# A nanobody against a Prunus LEA-2 protein, mutation by mutation

Our target was a late embryogenesis abundant protein from Prunus, of the kind containing a LEA-2 subgroup domain.

Target sequence, possibly a single domain: MTHPETYKVPEFNVTNAQLNRLNYTETNHTLSYNLALNITLTNPNKKILFKLTDIQVIAYHQNKRFGLVTLMDRQTLFDQNPKSSSVFNNAVIQGWKPMMFEEPVLPNADLYNIDVVIAFREKGGGLSGQVMCNLKLPLSFNGTSWNCYKTTKCSKVFYYRGS

Starting nanobody, numbered sequentially rather than by an antibody scheme: QVQLVESGGGLVQAGGTLKLSCAASGSIDDFLGMAWYRQAPGKQRELVASIGFFDETIYADSVKGRFTISKDNAENTLYLRMNSLKPEDTAVYYCKAASIGSGKVEDYWGQGTQVTVSS

Predicted starting complex, target first:
């Protein structure tokens, strides 16, 4: 007789990240940004299937949200089979936004702290939650690619189970 | 530094209605989530209601159907509308925001507002 499987939440990893632009214009308080991510979703359960309806990726600098990209929206059902992974390549968060920062956004920093929150939801109110991935990224220049990226495992922030 | 200021508490008779407000010093779009907690004398602080990223709401069983959490992003304010109040709802009500700080999730709390429900 086998023991019941204890439910394990979705695991997210950032397997590559490239910060192509993070430029703040003091005169009009505007952040211009471009962040490209490769993200892996893993179902660590042996028998339990995830039925996901939403996955959104939100980027933060200095605790301020600057951009977002949707990997999966409410109109699509995505089954993540037990013990399997899915890859979301080239998820790009780009644009510009009026913003006010508490600290300067330095144009010449060696590394920029970028926190990424991945928010997800299961069909029918099963599980929803957020994980956070702490990134430290150099600014990439044209002709210089950052191709030595160490995979970042994202940590649990919130989970909601119920209706 | 995030500041949260609750208001709207007071004395009300059982069956009455109150609306609590929590004004944030910055944009609430920056928070990972917001919540109301309460603490009655001699008890531990307990979750009353929370609102998450997809506007999902969670309510304590004791308040379901009577309380409604909401937010106004333009006014940077979290609300709790409390209907059909009972004496057991008497407590200090606290606003909480979860934010990113120094690469970690940090909780910020308001000072609280007293709600007293008389029978």
């Amino acid at each position: 007789m086998t023991h019941p499987e204890t439910y394990k939440v979705p695991e997210f990893n950032v397997t590559n990240a490239q910060l192509n632009r993070l430029n703040y214009t003091e005169t009009n308080h505007t952040l211009s940004y471009n962040l490209a991510l490769n993200i892996t979703l893993t179902n660590p359960n042996k028998k339990i299937l995830f039925k996901l309806t939403d996955i959104q990726v939100i980027a933060y600098h200095q605790n301020k949200r600057f951009g977002l990209v949707t990997l999966m929206d409410r109109q699509t059902l995505f089954d993540q089979n037990p013990k399997s992974s899915s890859v979301f390549n080239n998820a790009v968060i780009q644009g510009w936004k009026p913003m006010m920062f508490e600290e300067p956004v330095l144009p010449n920093a060696d590394l920029y702290n970028i926190d990424v929150v991945i928010a997800f939801r299961e069909k029918g109110g099963g599980l929803s939650g957020q994980v956070m991935c702490n990134l430290k990224l150099p600014l990439s220049f044209n002709g210089t690619s950052w191709n030595c990226y160490k995979t970042t495992k994202c940590s649990k922030v919130f989970y909601y189970r119920g209706s | 530094q995030v500041q949260l200021v609750e208001s709207g508490g007071g004395l009300v008779q059982a069956g009455g209605t109150l609306k609590l407000s929590c004004a944030a010093s910055g944009s609430i779009d920056d928070f990972l989530g917001m919540a109301w907690y309460r603490q009655a004398p001699g008890k531990q602080r307990e979750l009353v209601a929370s609102i998450g990223f997809f506007d999902e709401t969670i309510y304590a069983d004791s308040v379901k159907g009577r309380f409604t959490i909401s937010k106004d992003n333009a006014e940077n304010t979290l609300y709790l509308r409390m209907n059909s109040l009972k004496p057991e709802d008497t407590a200090v009500y606290y606003c909480k925001a979860a934010s990113i700080g120094s690469g970690k999730v940090e909780d910020y709390w308001g000072q609280g507002t007293q709600v007293t429900v008389s029978s």

Every structure and outcome you will meet here was predicted by computation, and none was measured.

## Round 1: p.Phe31Trp

We began in CDR1 with p.Phe31Trp, which was predicted to be very harmful. The binder's Phe31 had only grazed the target's Tyr60, yet with tryptophan there, the model could no longer place the nanobody reliably. Perhaps the larger ring disturbed the loop, but we had no contacts to confirm that. The starting design remained the parent sequence, our best so far.

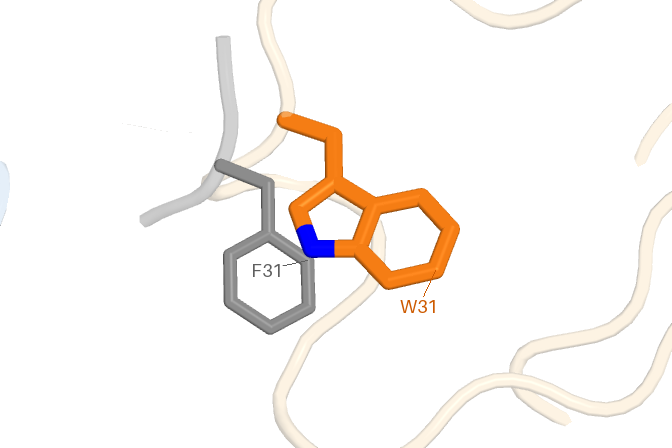
Position 31 in p.Phe31Trp, with the old side chain gray and the new one orange; target residues are blue in these close-ups, though none was near enough to draw here. In every panel, a dashed line is a polar contact in that particular model; some don't hold up in repeat predictions, and the text doesn't count them.

## Round 2: p.Ala98Leu

Next came p.Ala98Leu in CDR3, and it ranked higher. Alanine had already rested against the target's Phe158, and leucine kept that partner. Its longer hydrophobic side chain probably covered the ring more fully, outweighing the loss of packing between the binder's Val105 and the target's Met132. Leu98 entered the parent sequence.

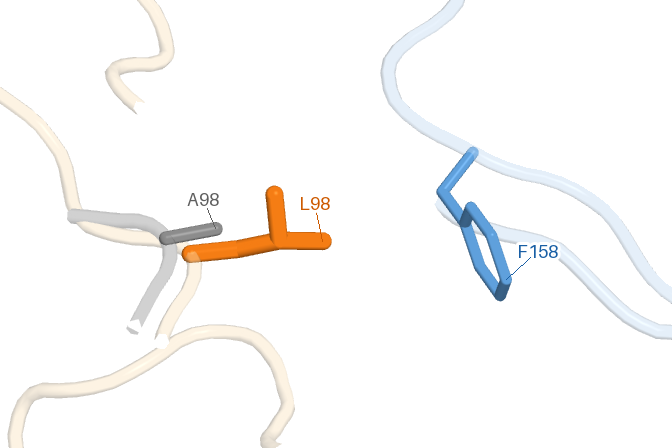
The p.Ala98Leu mutation beside the target's Phe158.

## Round 3: p.Glu56Asp

In CDR2, p.Glu56Asp gave a better predicted binder. Glutamate had lain against the target's Arg121 and Tyr160, forming a salt bridge with the arginine. Aspartate, one carbon shorter, kept the bridge and the tyrosine packing, and added a hydrogen bond to Tyr160. The shorter reach seemed to put the carboxylate where it could serve both partners. Asp56 was carried forward.

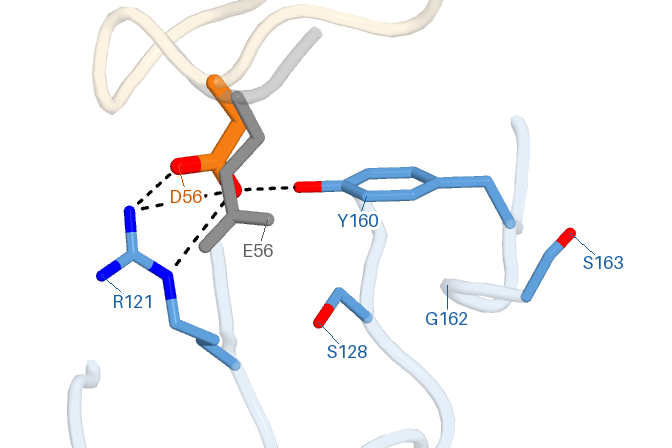
The p.Glu56Asp mutation with the target's Arg121, Ser128 and Tyr160.

## Round 4: p.Leu32Phe/p.Asp56Asn/p.Ile100Asn

With p.Leu32Phe/p.Asp56Asn/p.Ile100Asn, one mutation in each CDR, the nanobody was far less likely to bind, by the model. Phe32 kept leucine's contacts and also reached the target's Val117 and Met132. But neutral Asn56 lost the target's Arg121 and Tyr160, hydrogen-bonding to Ser128 instead. Asn100 gave up isoleucine's packing on the target's Tyr60, while gaining a hydrogen bond to Asp115.

Losing a charge pair and a hydrophobic contact could explain the drop, though we could not separate the mutations. None was kept.

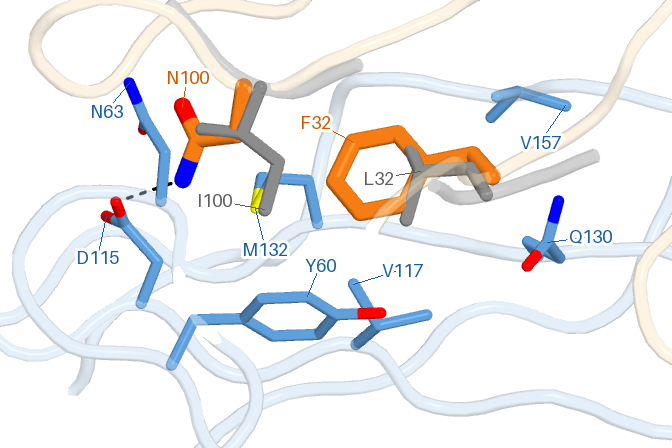
The p.Leu32Phe and p.Ile100Asn mutations among target residues including Tyr60, Asp115, Val117 and Met132.

## Round 5: p.Phe53Asn/p.Phe54Asn/p.Leu98Phe

The combination p.Phe53Asn/p.Phe54Asn/p.Leu98Phe ranked lower. Look at what the two CDR2 rings had covered on the target: Phe53 lay on Gln56, Ile58, Arg65 and Ala119, and Phe54 on Asp54, Gln56 and the stretch from Ala119 to Arg121.

Asn53 found hydrogen bonds to the target's Tyr60, Gln130 and Arg65, but Asn54 hardly reached the surface. Phe98 still met the target's Phe158. The new polar contacts probably failed to repay the lost aromatic packing, although no mutation could be blamed individually. The parent sequence stood.

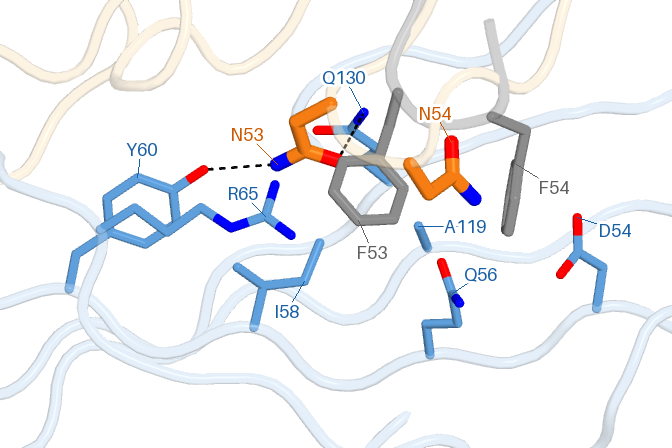
The p.Phe53Asn and p.Phe54Asn mutations facing target residues including Gln56, Ile58, Tyr60 and Ala119.

## Round 6: p.Gly101Arg

Back in CDR3, p.Gly101Arg was predicted to be helpful. Glycine had merely brushed the target's Asn63, whereas arginine packed against Gln62 in the same target loop. The backbone of the binder's Gln1 also gained a hydrogen bond to the target's Glu102. The benefit might have come from these contacts, or simply from replacing a flexible glycine. Arg101 joined the parent sequence.

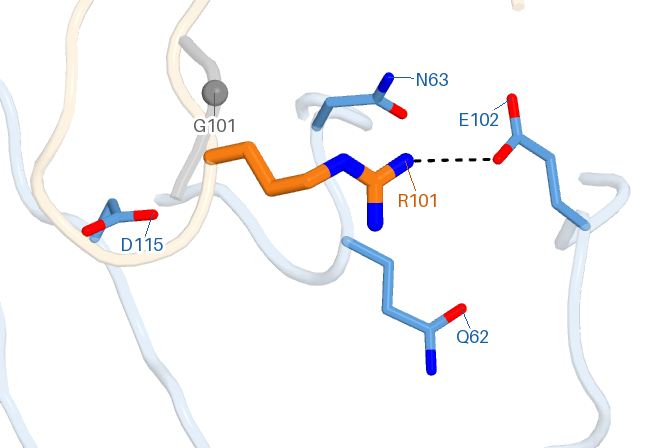
The p.Gly101Arg mutation near the target's Gln62, Asn63, Glu102 and Asp115.

## Round 7: p.Gly52Ala/p.Ile58Val/p.Ser102Asp

The model found p.Gly52Ala/p.Ile58Val/p.Ser102Asp more likely to bind. In CDR2, Gly52 had lacked a stable partner, and alanine's methyl group now reached the target's Phe158. Val58 sat on the target's Tyr160, as isoleucine had. In CDR3, Asp102 replaced serine's hydrogen bond to the target's Asn113 with packing, and retained a backbone hydrogen bond to Asp115.

Notice that this brought two negative charges close together, and the design improved anyway. The added methyl was a plausible contributor, but credit belonged to the set, and all three were kept.

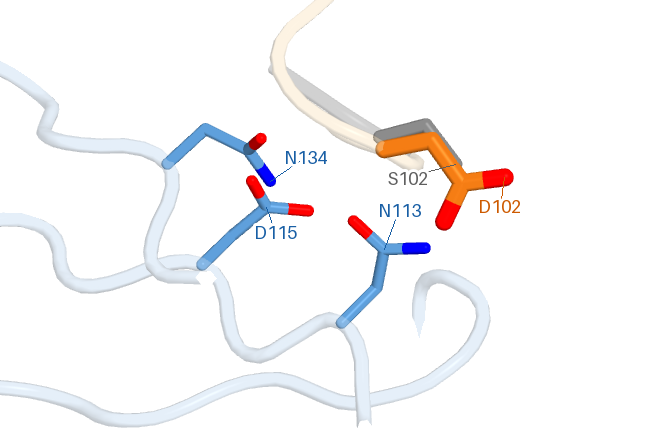
The p.Ser102Asp mutation with the target's Asn113, Asp115 and Asn134.

## Round 8: p.Asp30Arg/p.Asp56Thr/p.Asp102Ser

A much poorer predicted binder came from p.Asp30Arg/p.Asp56Thr/p.Asp102Ser. In CDR1, Asp30 had formed a salt bridge with the target's Lys64 and a hydrogen bond to the backbone of Arg65. Arginine bonded to the target's Asn63 backbone instead, and put positive charge beside that lysine. Thr56 held on to the target's Tyr160 but lost Arg121, while Ser102 shifted from the target's Asn113 and Asp115 to Asn63.

The binder's Arg101 also lost Gln62 and a salt bridge it had been making with the target's Glu103. Broken charge pairing was the likely shared problem, and the set was dropped.

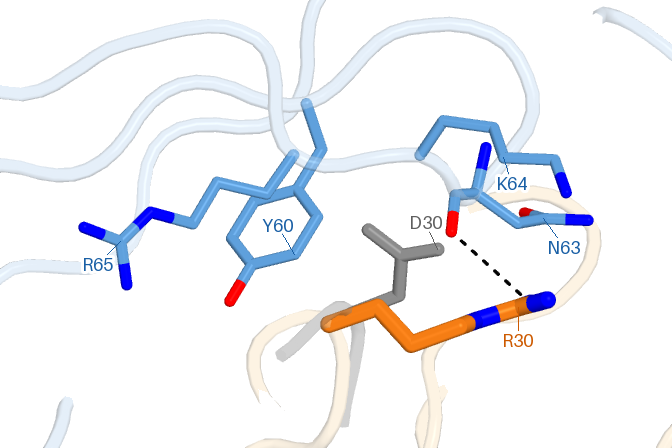
The p.Asp30Arg mutation beside the target's Tyr60, Asn63, Lys64 and Arg65.

## Round 9: p.Asp29Glu/p.Leu98Ser/p.Asp102Thr

Taken together, p.Asp29Glu/p.Leu98Ser/p.Asp102Thr ranked lower. Position 29 in CDR1 stayed at the fringe, skimming the target's Arg65 either way. Small, polar Ser98 left the target's Phe158, and Thr102 made only glancing contacts where aspartate had engaged the target's Asn113 and Asp115. The CDR3 mutations looked the likelier causes, though neither was isolated. We stayed with the parent sequence.

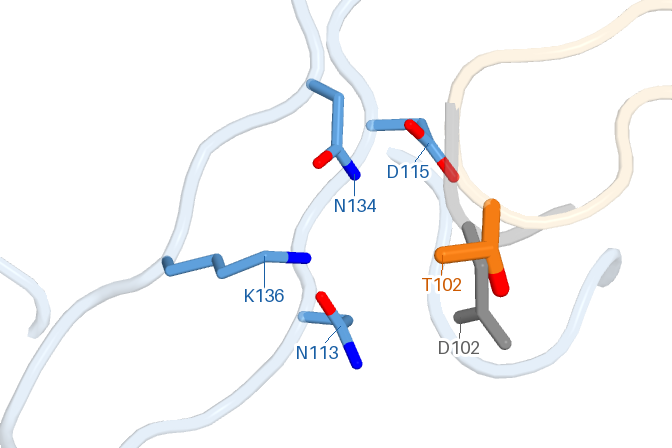
The p.Asp102Thr mutation near the target's Asn113, Asp115, Asn134 and Lys136.

## Round 10: p.Phe54Lys

On its own, p.Phe54Lys was predicted to be strongly harmful. You might have liked a lysine here, and it did form a salt bridge with the target's Asp54, also touching Ala119. But phenylalanine's packing on the target's Gln56, Phe120 and Arg121 disappeared, along with a backbone hydrogen bond to Arg121. A flexible, charged chain apparently could not replace a broad, flat ring, which fitted the earlier asparagine variant too. Phe54 stayed.

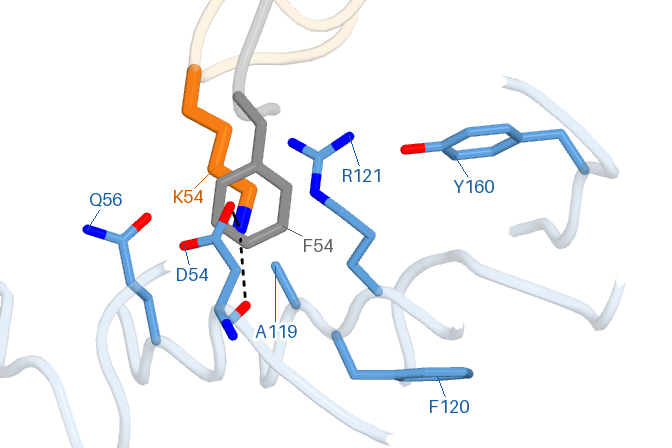
The p.Phe54Lys mutation with the target's Asp54, Gln56, Ala119, Phe120 and Arg121.

## Round 11: p.Asp30Leu

The single mutation p.Asp30Leu ranked far lower. Leucine can neither pair with the target's Lys64 nor accept a side-chain hydrogen bond from the Arg65 backbone, and it found no lasting contact. The binder's Ile100 also slipped off the target's Tyr60. Together with the arginine variant, this suggested that position 30 needed its carboxylate, and that merely avoiding repulsion was not enough. Asp30 was retained.

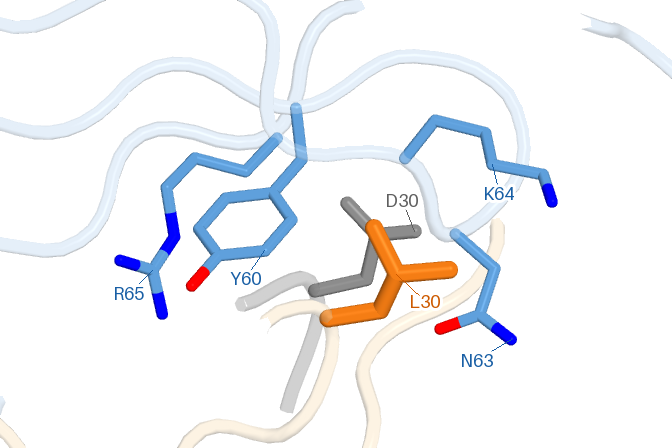
The p.Asp30Leu mutation facing the target's Tyr60, Asn63, Lys64 and Arg65.

## Round 12: p.Leu32Pro/p.Ile100Leu/p.Asp102Ser

By the model, p.Leu32Pro/p.Ile100Leu/p.Asp102Ser was less likely to bind. Pro32 preserved the backbone hydrogen bond to the target's Gln130 but lost leucine's packing on Tyr60, Val117 and Val157. Leu100 still covered the target's Tyr60 and Met132 and reached Val117, but lost Asp115 and the backbone pairing with Asn63. Ser102 let go of the target's Asn113.

Thinner hydrophobic packing and a shifted CDR3 may both have mattered. The parent sequence was unchanged.

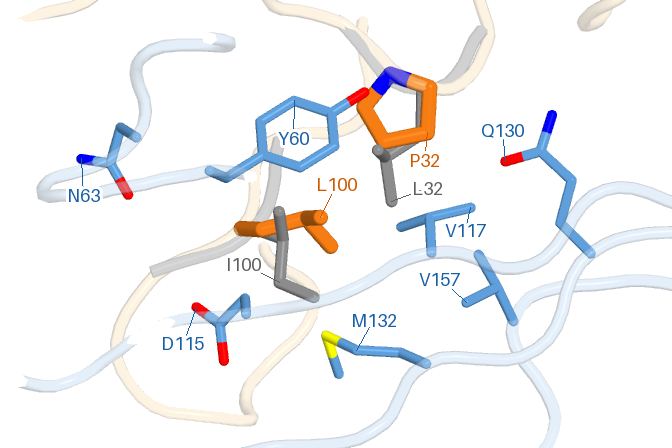
The p.Leu32Pro and p.Ile100Leu mutations among target residues including Tyr60, Asn63, Val117, Met132 and Val157.

## Round 13: p.Ser99Ala

In CDR3, p.Ser99Ala was predicted to be harmless, with no clear gain either. Serine had only brushed the target's Asn63, so its hydroxyl probably contributed little, and alanine made no stable contact. Nearby, the binder's Arg101 lost its partners, while Gly103 and Val105 picked up the target's Asn134 and Met132, respectively. Ser99 remained.

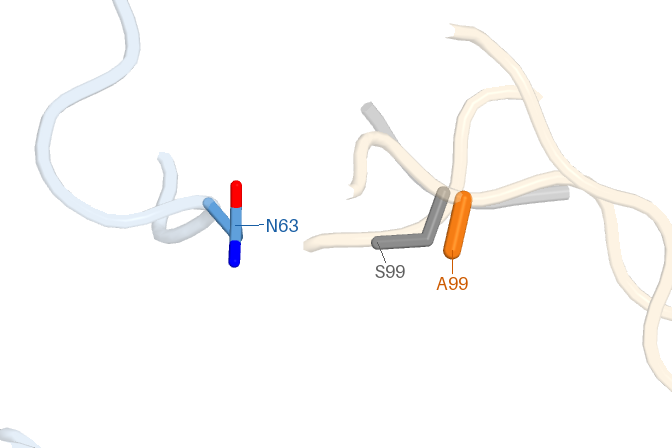
The p.Ser99Ala mutation near the target's Asn63.

## Round 14: p.Arg101Asn

With p.Arg101Asn, the design ranked about level with the parent sequence. Asparagine gave up the target's Gln62 and the salt bridge with Glu103, only grazing Asn63, while the binder's Gly103 and Val105 again met the target's Asn134 and Met132. So arginine's own contacts seemed dispensable. Its earlier benefit may have come from replacing glycine, or the loop may have had an equally good alternative arrangement. Arg101 stayed in place.

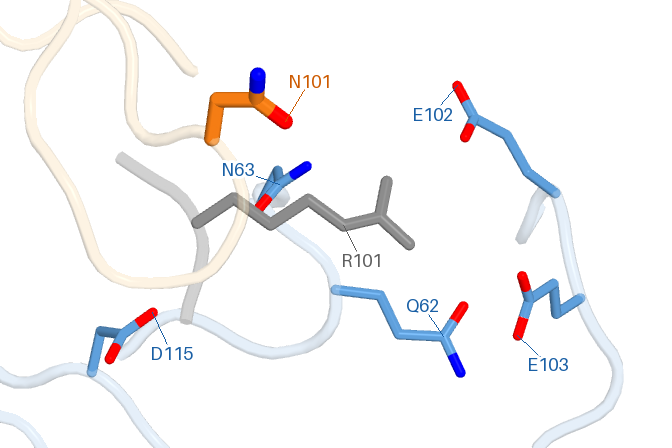
The p.Arg101Asn mutation with the target's Gln62, Asn63, Glu102 and Glu103.

## Round 15: p.Asp29Glu

Tried alone, p.Asp29Glu gave neither a better nor a poorer predicted binder. Both acids made only marginal contact with the target's Arg65, so the extra carbon apparently had little to affect. That pointed further toward the CDR3 mutations as the trouble in round 9. Asp29 was kept.

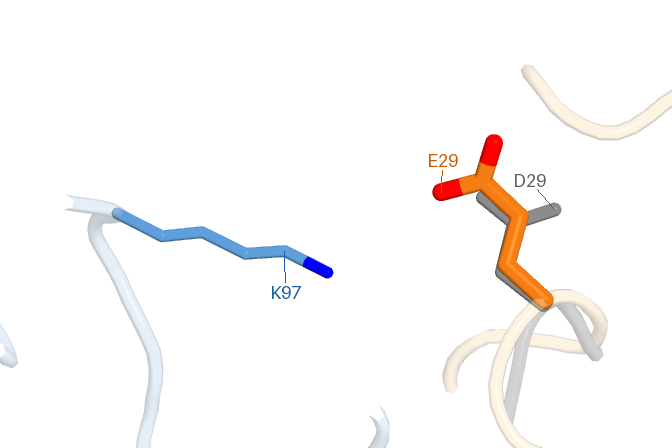
The p.Asp29Glu mutation with the target's Lys97.

## The resulting design

The best design was the one from round 7, carrying p.Gly52Ala/p.Glu56Asp/p.Ile58Val/p.Ala98Leu/p.Gly101Arg/p.Ser102Asp. It ranked far higher than the starting nanobody, and its interface was predicted with confidence.

Final sequence: QVQLVESGGGLVQAGGTLKLSCAASGSIDDFLGMAWYRQAPGKQRELVASIAFFDDTVYADSVKGRFTISKDNAENTLYLRMNSLKPEDTAVYYCKALSIRDGKVEDYWGQGTQVTVSS

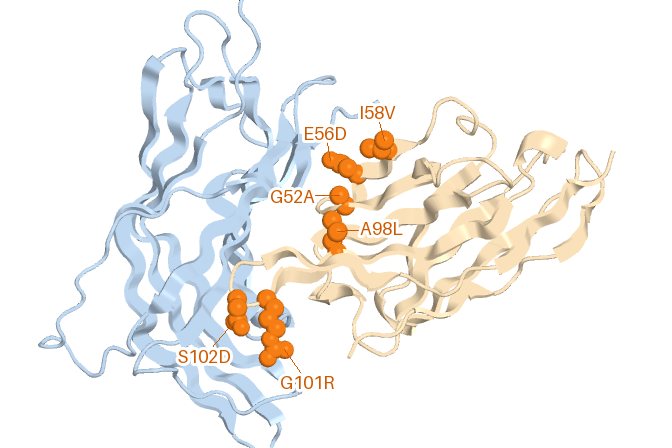
The whole final complex, with the target pale blue, the binder pale orange and the side chains that differ from the start as orange spheres.

## What this target wanted

So what should you take away? The predictions favored hydrophobic cover over the target's strands, flanked by well-placed acids. The clearest cases were the binder's aromatic Phe54, spread over the target's Ala119 to Arg121, and its Asp30, paired with the target's Lys64. Short, acidic Asp56 suited the target's Arg121 and Tyr160, and hydrophobic Leu98 suited Phe158.

With evidence only from combined mutations, the predictions also favored the binder's Phe53 on the target's Ile58 and Ala119, aliphatic Leu32 and Ile100 around Tyr60, small Ala52 against Phe158, Val58 on Tyr160, and Asp102 beside Asn113. Binder positions 29, 99 and 101 tolerated modest or polar replacements.

The model disfavored tryptophan at binder position 31, removing the acid at 30, and sets that neutralized 56. It also disfavored trading broad nonpolar packing for polar contacts, even when a new hydrogen bond or salt bridge appeared in return.